# Minibinder design against a Roseibium SRPBCC protein

The target is an SRPBCC domain-containing protein from Roseibium sp.

Target sequence: MTLEKSVSIAVTSNAVFNALTSPQEIVKHFPFEAVTSDCREDGEITFQGAVNGVPFTDYGRITRFEPGKAFAYRYWSTNHGTERRPENELEVRYEIVAGQDQTHLKVVQDRISSPDYFDMMNTAWDHLLGALKQNLESRS

Starting binder sequence: MDEEVEKILDELEEIFEEFPDLTIFRTFLVYLSPFLDSEEGKEFLKKLLKIVKRLAEEAKKEQ

Predicted structure:
């Protein structure tokens, strides 16, 4: 299954791109404690944090890194309960299009196999994108 | 933290310990964490628990 969500944000396309890709920015907009990134296609990206005292790490490989336009990665999480193998990875893709007075952001999450996971993630993306929009627009 | 939220989080972790294949749903606790004490966040958390409990019961039948 493939999930798609979109939001319009009243900031530049470069501001949206940096919010999604810069480790220092990501921790401001997403509930991770630490992020590391090679900031390049075929580079590594990791997201770390803890929930209810249980630590997790998301291990990612960047598949697209186009400043102001696109960012994508495939990842595996210690939360997945699976072996760390390519067939157990999920994929997130962001597409960014600059408009006249706002930026259009589309997120695509692919490789979802569970209808229950899809339903929950569909709602989670509404909250995540809403928080991102609010944070970025409050700065400008 | 709200006492109801704490109880649900503890129940979820007990299920995840017994059914490791369900730990992928812990992802939503990460994404939900900024909103856990809001009414909207509590509704989402209750929905998550209901889903995870149902899947755990189904997994018991498959064993």
């Amino acid at each position: 299954m493939t999930l798609e969500k979109s939001v319009s944000i009243a900031v530049t396309s470069n501001a949206v791109f940096n919010a999604l890709t810069s480790p220092q920015e990501i921790v401001k907009h997403f509930p991770f404690e630490a992020v590391t990134s090679d900031c390049r296609e075929d580079g590594e990206i990791t997201f770390q944090g803890a929930v209810n005292g249980v630590p997790f790490t998301d291990y990612g490989r960047i598949t697209r890194f186009e400043p102001g336009k696109a960012f994508a990665y495939r990842y595996w999480s210690t939360n997945h309960g699976t072996e760390r193998r390519p067939e157990n990875e999920l994929e997130v893709r962001y597409e960014i299009v600059a408009g006249q007075d706002q930026t259009h952001l589309k997120v695509v999450q692919d490789r979802i196999s569970s209808p229950d996971y899809f339903d929950m993630m569909n709602t989670a993306w509404d909250h995540l994108l809403g928080a991102l929009k609010q944070n970025l627009e409050s700065r400008s | 933290m709200d006492e109801e939220v704490e109880k649900i989080l503890d129940e979820l972790e007990e299920i995840f310990e017994e059914f490791p294949d369900l730990t992928i749903f812990r992802t939503f606790l990460v994404y939900l964490s900024p909103f856990l004490d809001s009414e909207e966040g509590k509704e989402f958390l209750k929905k998550l628990l209901k889903i995870v409990k149902r899947l755990a019961e189904e997994a018991k039948k498959e064993q």

Every structure and binding outcome described here is a computational prediction, not a measurement.

1. Does binding survive the binder mutations Glu6Gln/Ile51Arg intact? Yes, and it is predicted to improve. In helix 1, Gln6 forms a hydrogen bond to target Asn52, where glutamate has no lasting partner. In helix 3, Arg51 keeps isoleucine's contacts with target Asp116 and Met120 and adds salt bridges to Asp116 and Asp119, while binder Lys47 loses its bridge to Asp119. A long, positive side chain probably suits this acidic patch, though either mutation could be responsible. The variant becomes the parent sequence, on which the next step builds.

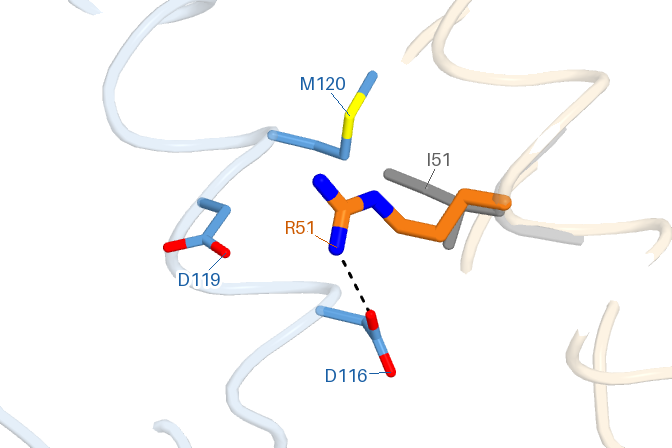
Ile51Arg beside target Asp116, Asp119 and Met120, with the old side chain gray, the new one orange and target residues blue. Dashes in these pictures mark polar contacts in a single prediction; some don't hold up in repeat predictions, and the text doesn't count them.

2. If we swap in the Leu29Gln/Leu55Asn variant, does the binder hold onto the target any differently? Yes, its predicted hold is far weaker. Gln29, in helix 2, still meets target Val51, and Asn55 replaces leucine's packing against target Asp116 with a hydrogen bond. Both partners remain, so the contacts explain little, but losing two hydrophobic side chains may harm the interface or the binder's fold. The parent sequence stays.

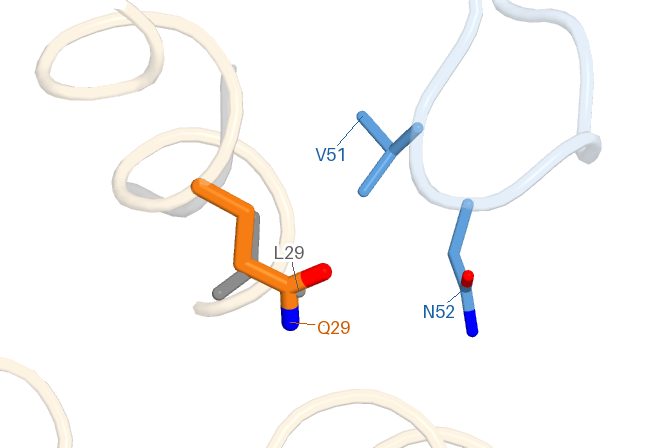
Leu29Gln with target Val51 and Asn52.

3. True or false: Leu32Met/Pro34Tyr/Phe35Tyr/Arg54Gln strengthens binding to the target. False; predicted binding gets weaker. Met32 and Tyr35 keep the old partners, and Tyr34 adds a hydrogen bond to the backbone of target Phe30. However, Gln54 gives up the salt bridge to target Asp116, and binder Arg51 loses its bridge to target Asp119. The lost charge pairing may outweigh the new bond, and none of these mutations is kept.

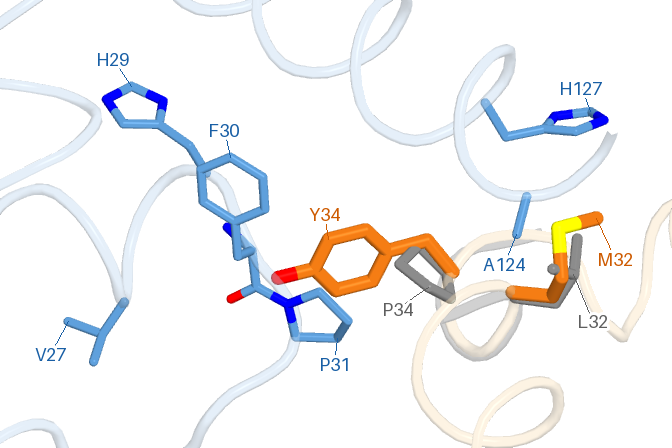
Pro34Tyr and Leu32Met with target residues including Phe30, Pro31, Ala124 and His127.

4. Is Leu32Glu/Arg54Leu/Leu55Ile positive, negative or null for affinity? Negative, most likely, and by a large computed margin. Glu32 gains hydrogen bonds to target His127 and the backbone of Ala124, but it puts a charge where leucine offers a nonpolar surface. Leu54 cannot form the salt bridge to target Asp116, and Ile55 only grazes that residue. Stripping water from the glutamate and loosening the hold on Asp116 may both be costly. The parent sequence is unchanged.

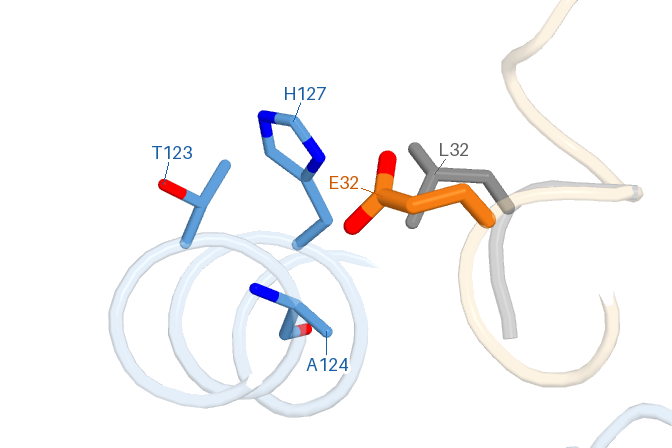
Leu32Glu next to target Thr123, Ala124 and His127.

5. Phe25Met/Tyr31Asp: keep or toss, binding-wise? Toss; modelled binding worsens sharply. Phe25 lies against target Asp116 and Tyr117, whereas methionine shifts to Met120. Tyr31 reaches target Met121 and Leu128, whereas aspartate retains only Leu128. Helix 2 thus loses two aromatic rings and presents a charge to a hydrophobic surface, either of which could explain the drop.

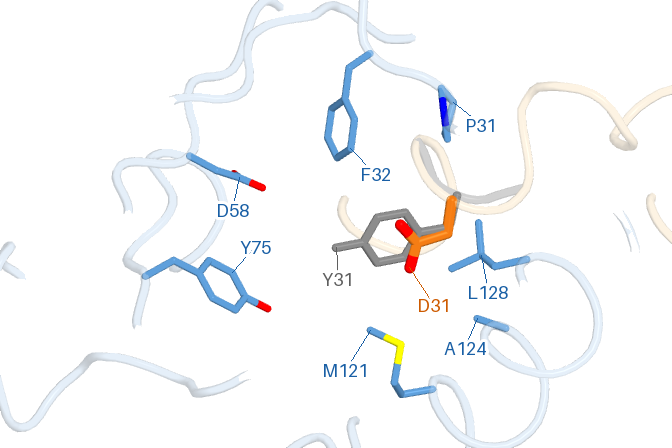
Tyr31Asp among target residues including Tyr75, Met121, Ala124 and Leu128.

6. If the binder carried Thr27Ser/Glu40Pro/Leu48Ile, would its binding get stronger? No, it is predicted to weaken greatly. Ser27, like threonine, only skims the target, and Ile48 keeps leucine's contact with target Met120. Pro40 largely withdraws from target His127. Elsewhere, binder Thr23 loses its hydrogen bond to target Asn79, and binder Arg54 its salt bridge. These distant losses suggest a shift in how the binder sits, perhaps because proline or isoleucine disturbs helix 3. The variant is dropped.

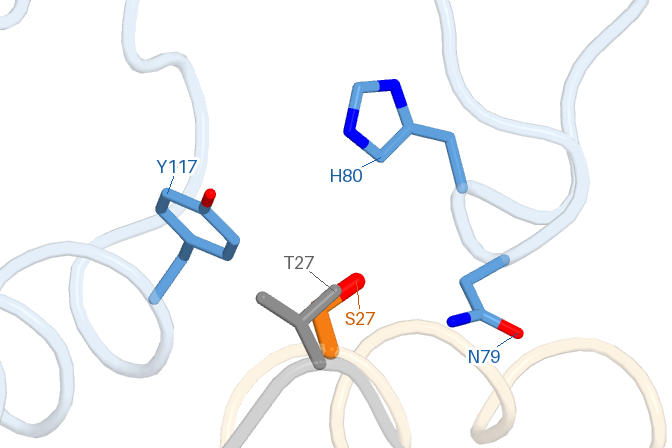
Thr27Ser near target Asn79, His80 and Tyr117.

7. Does binding survive Thr23Ser/Thr27Asp/Leu29Ile intact? Yes, and the prediction improves. Where Thr27 hardly reaches the target, Asp27 forms hydrogen bonds with target Asn79, His80 and Tyr117. Ser23 keeps the bond to the backbone of target Asn79 and adds one to that of Gly81, while Ile29 stays against target Val51. Binder Arg26 loses its bond to Asn79, but the new polar network plausibly more than compensates. All three mutations enter the parent sequence, their separate effects unknown.

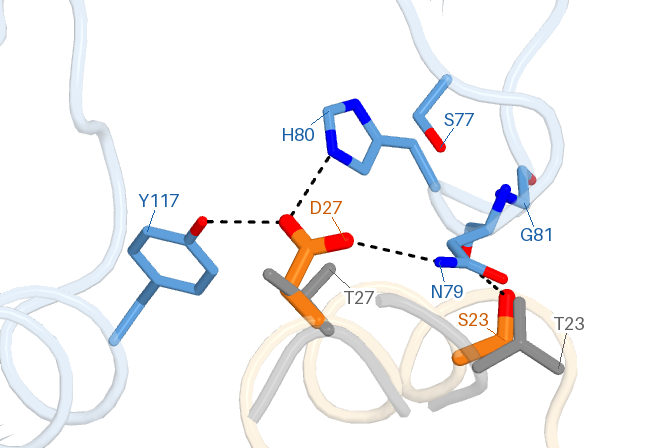
Thr27Asp and Thr23Ser with target Ser77, Asn79, His80, Gly81 and Tyr117.

8. If we swap in Ile24Pro/Asp27Thr/Ser38Glu/Arg51Ile, does the binder hold on any differently? Yes, it is predicted to lose some hold. Pro24, which has no backbone NH, lacks isoleucine's main-chain hydrogen bond with target Asn79. Thr27 gives up aspartate's hydrogen bonds, and position 38 stays clear of the target. Ile51 forfeits arginine's salt bridges, although binder Lys47 pairs with target Asp119 again. The result fits a role for both polar sites, and the parent sequence stands.

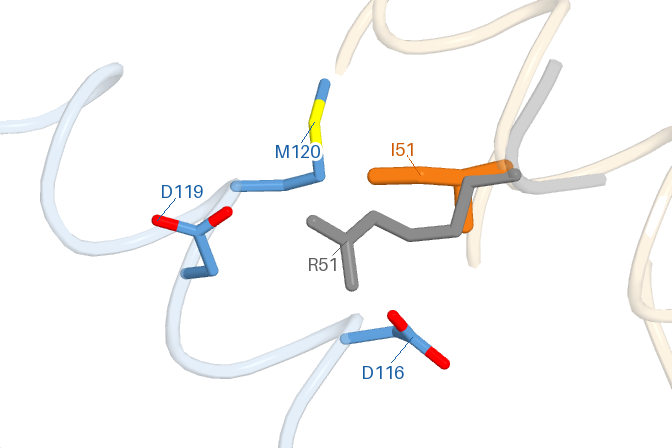
Arg51Ile beside target Asp116, Asp119 and Met120.

9. True or false: Leu9Arg/Ile29Glu/Val30Ser/Arg51Asn strengthens binding. False; computed binding declines. Arg9 still touches target Asn52. Glu29 sets a charge against target Val51, while Ser30 loses Val51 and keeps only Phe56. Asn51, short and neutral, makes no salt bridges, and binder Ser23 and Ile24 lose their bonds to target Asn79. Poorer hydrophobic matching and lost polar links may both contribute. Nothing is carried forward.

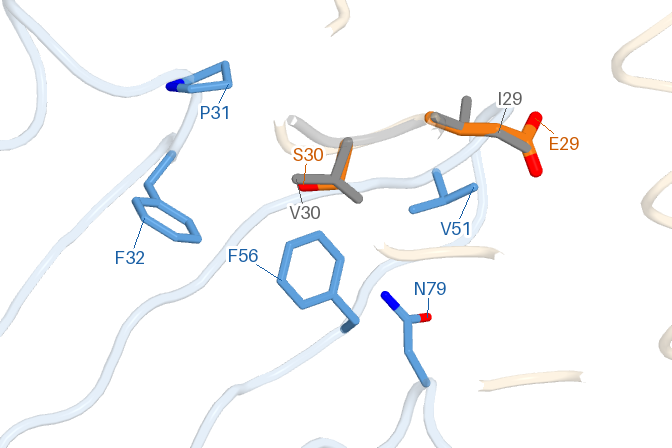
Val30Ser and Ile29Glu with target residues including Val51, Phe56 and Asn79.

10. How does Ile24Trp/Leu32Tyr/Ser33Met rate for affinity: positive, negative or null? Strongly negative, according to the prediction. Trp24 and Tyr32 keep their predecessors' partners, but Met33 leaves target Val51. Nearby, binder Phe25 loses target Asp116 and Tyr117, and binder Phe28 loses target Ala124. All three replacements are larger, so the added bulk may stop helix 2 from seating closely. The parent sequence is retained.

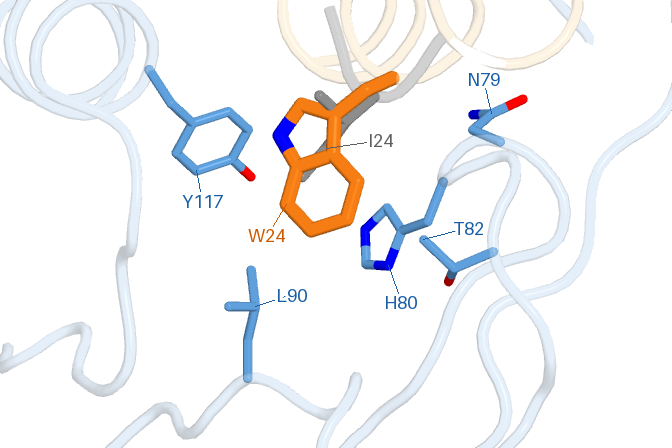
Ile24Trp with target residues including Asn79, His80 and Tyr117.

11. Leu12Phe/Tyr31Ala: keep or toss? Toss; expected binding worsens. Position 12 has no stable contact with the target before or after. Ala31 still meets target Leu128 but no longer reaches Met121. The missing ring is the likelier cause, though phenylalanine at 12 could also affect the binder's own packing.

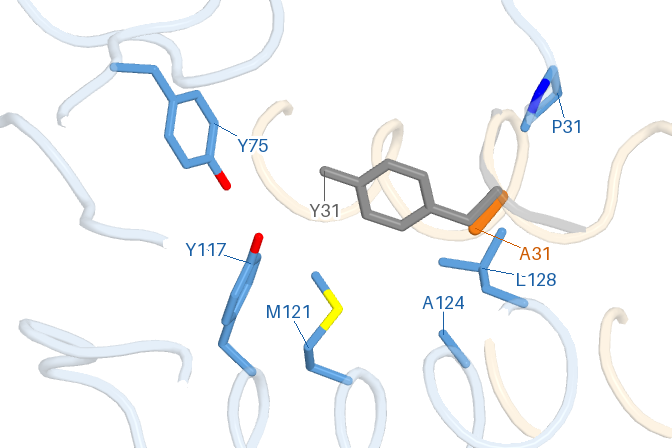
Tyr31Ala among target residues including Met121, Ala124 and Leu128.

12. If the binder carried Phe35Leu/Arg51Phe/Arg54Lys, would it bind more strongly? No, its modelled binding would be far weaker. Leu35 stays against target His127. Phe51 still touches target Asp116 and Met120 but cannot form salt bridges, and Lys54, despite its charge, does not maintain arginine's bridge to Asp116. Covering the acidic patch seems a poor substitute for pairing with its charges. The parent sequence stays.

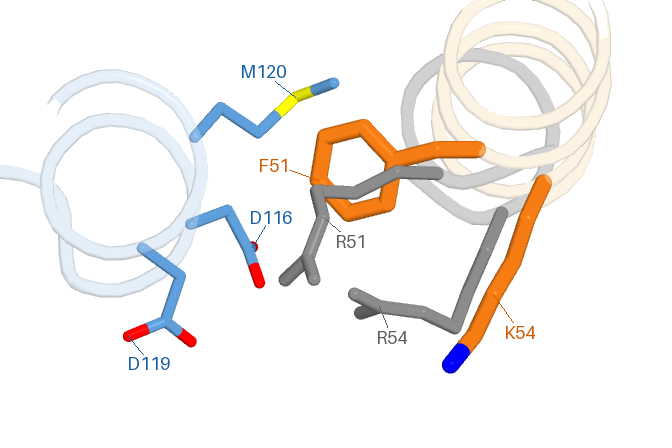
Arg51Phe and Arg54Lys with target Asp116, Asp119 and Met120.

13. Does binding survive Phe28Gly/Glu40Asp/Arg51Phe intact? No, it weakens severely in the prediction. Phe28 nestles among target Tyr117, Met120, Met121 and Ala124, while glycine scarcely brushes Met120. The shorter Asp40 loses target His127, and Phe51 again lacks the salt bridges. Glycine probably leaves a gap at the center of the interface and may loosen helix 2, although its share of the loss is not isolated. The variant is set aside.

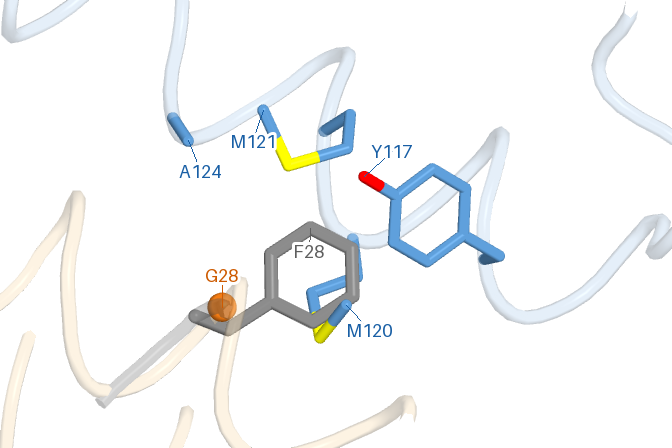
Phe28Gly facing target Tyr117, Met120, Met121 and Ala124.

14. If we swap in Ser23Asp/Phe25Asp/Leu55Ile, does the binder's hold change? Yes, it is computed to slacken greatly. Asp23 loses serine's bonds to the backbone of target Asn79 and Gly81, as expected for a side chain that normally cannot donate a hydrogen bond. Asp25 trades target Asp116 for His80, and Ile55 leaves Asp116. Binder Ile24 also loses its contacts, and binder Asp27 ends up near target Asp58, where the like charges may repel. The parent sequence is unchanged.

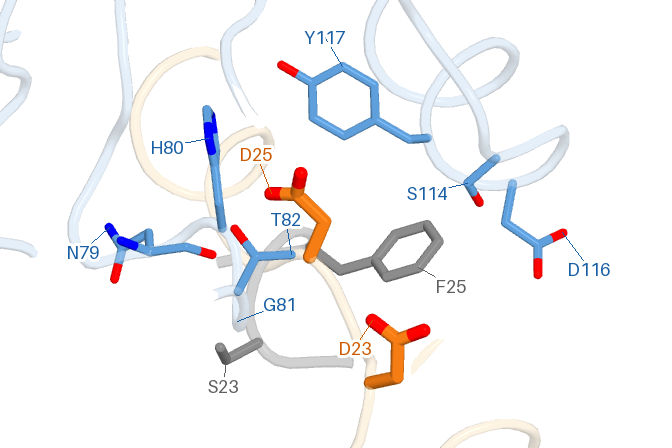
Phe25Asp and Ser23Asp with target residues including Asn79, His80, Gly81, Asp116 and Tyr117.

15. True or false: Pro20Leu/Ser23His/Leu32Thr/Arg51Val strengthens binding. False; predicted binding gets much weaker. Position 20 is marginal to the interface either way. His23 rests against target His80 and Gly81 without serine's hydrogen bonds, Thr32 keeps target Ala124 but loses His127, and Val51 preserves packing without salt bridges. Mere contact apparently does not replace the specific polar interactions. None of the mutations is adopted.

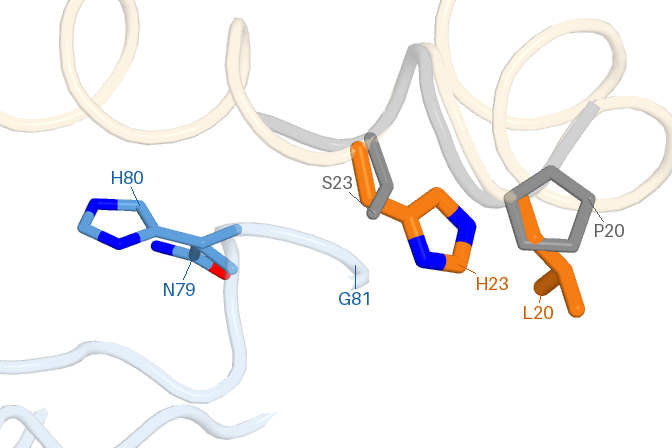
Ser23His and Pro20Leu by target Asn79, His80 and Gly81.

16. Is Glu13Asp/Leu48Ala positive, negative or null for affinity? Negative, the prediction suggests. Asp13 exchanges contact with target Val54 for a hydrogen bond to Asn52. Ala48 falls almost out of reach of target Met120; binder Phe44 loses that residue too, and binder Phe28 loses target Tyr117 and Met121. Leu48 may therefore help position neighboring side chains as well as touching the target itself. The parent sequence stands.

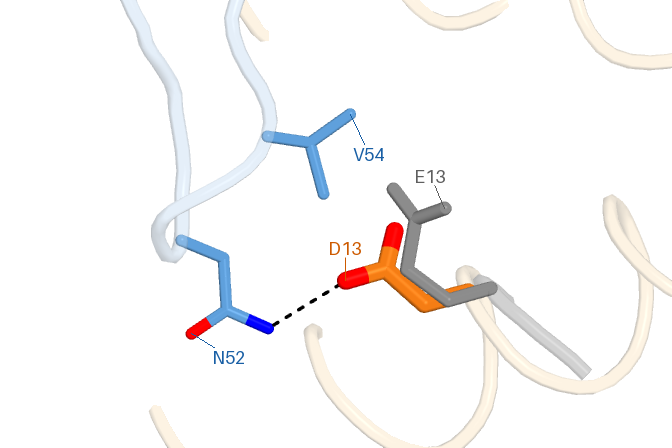
Glu13Asp with target Asn52 and Val54.

17. Glu17Lys/Phe35Ile/Glu57Asp/Glu62Ala: keep or toss, binding-wise? Keep; predicted binding improves. In the binder's loop, Ile35 meets target His127 just as phenylalanine does, and positions 17, 57 and 62 have no persistent target contact in either version. Binder Val30 even loses target Val51. The contacts do not explain the gain, though a less negative binder might suit the acidic target. All four mutations join the parent sequence.

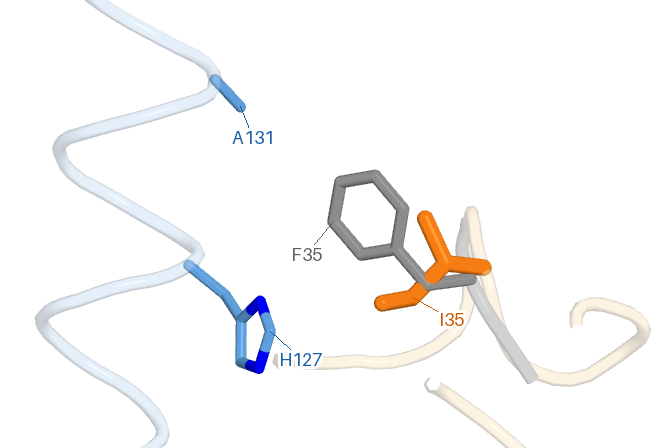
Phe35Ile near target His127 and Ala131.

18. If the binder carried Tyr31Ala/Ser33Leu/Pro34Gly, would its binding get stronger? No, it is expected to weaken a great deal. Ala31 gives up tyrosine's close fit against target Met121, Ala124 and Leu128. Gly34 loses target Pro31, although Leu33 picks it up while keeping Val51. At the other end of helix 2, binder Ser23 and Ile24 lose their hydrogen bonds to the target, which suggests that the whole helix shifts. The variant is dropped.

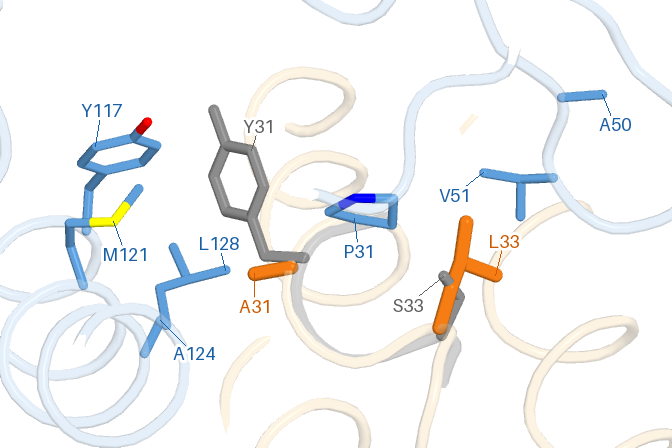
Tyr31Ala and Ser33Leu with target residues including Pro31, Val51, Met121, Ala124 and Leu128.

19. Does binding survive Tyr31Trp/Arg51Tyr/Leu55Ala intact? No, computed binding falls steeply. Trp31 retains target Met121 and Leu128 but loses Ala124. Tyr51 offers a hydrogen bond to target Asp119 in place of the salt bridges, and Ala55 no longer reaches target Asp116. The hydrogen bonds from binder Ser23 and Ile24 also disappear. A larger ring at 31 and a looser grip on the acidic patch are both plausible causes. The parent sequence stays.

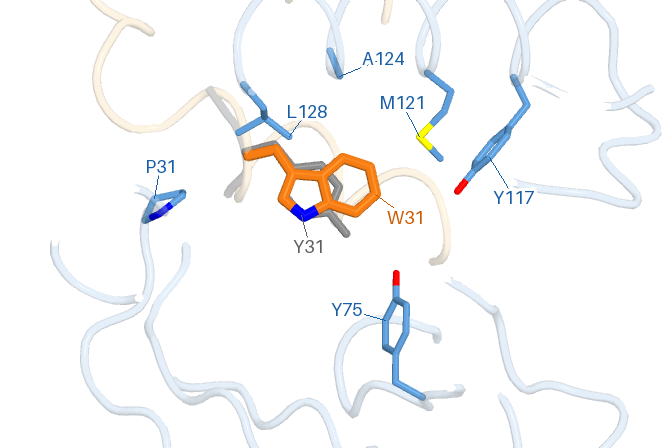
Tyr31Trp among target residues including Tyr75, Met121, Ala124 and Leu128.

The best design is the parent sequence reached in step 17, which combines the mutations of steps 1, 7 and 17. It is predicted to bind far better than the starting binder, and its interface is modelled with confidence.

Final binder sequence: MDEEVQKILDELEEIFKEFPDLSIFRDFIVYLSPILDSEEGKEFLKKLLKRVKRLADEAKKAQ

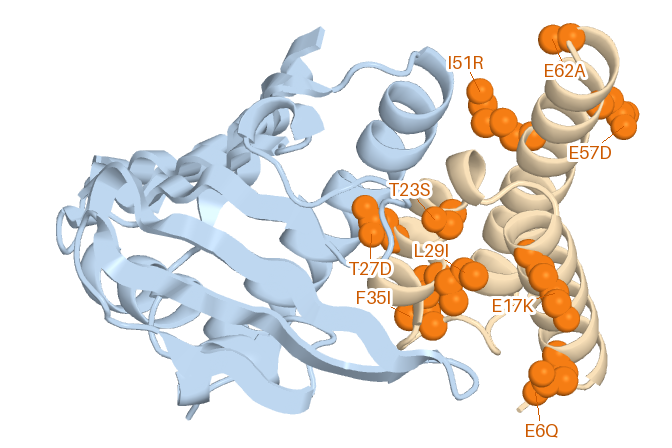
The whole final complex, with the target pale blue, the binder pale orange and side chains that differ from the start as orange spheres.

What does this target want from a binder? The predictions favor a hydrophobic center laid against the target helix that runs from Asp116 to Leu128. Binder helix 2 supplies the aromatic Phe25, Phe28 and Tyr31, together with Leu32, while Phe44 and Leu48 of helix 3 cover target Met120. Around them, moderately sized nonpolar side chains suit binder positions 29, 30 and 35, which meet target Val51, Phe56 and His127, respectively.

The predictions also favor two polar anchors. The target loop from Asn79 to Gly81 is held by a small hydrogen-bond donor at binder position 23, the backbone of Ile24, and an aspartate at 27 that also bonds to target Tyr117. The acidic patch is met by arginines, with binder Arg51 bridging to target Asp116 and Asp119, and binder Arg54 to Asp116. At the edge, binder Gln6 and Asp10 add hydrogen bonds to target Asn52.

Designs fare worse in the predictions when they remove the central rings, shrink Leu48, put polar side chains at 29, 30 or 32, crowd helix 2 with larger residues, or replace either arginine, even where a new hydrogen bond appears. Because every step changes several residues together, these preferences are inferred from combinations, and no single mutation's effect is established.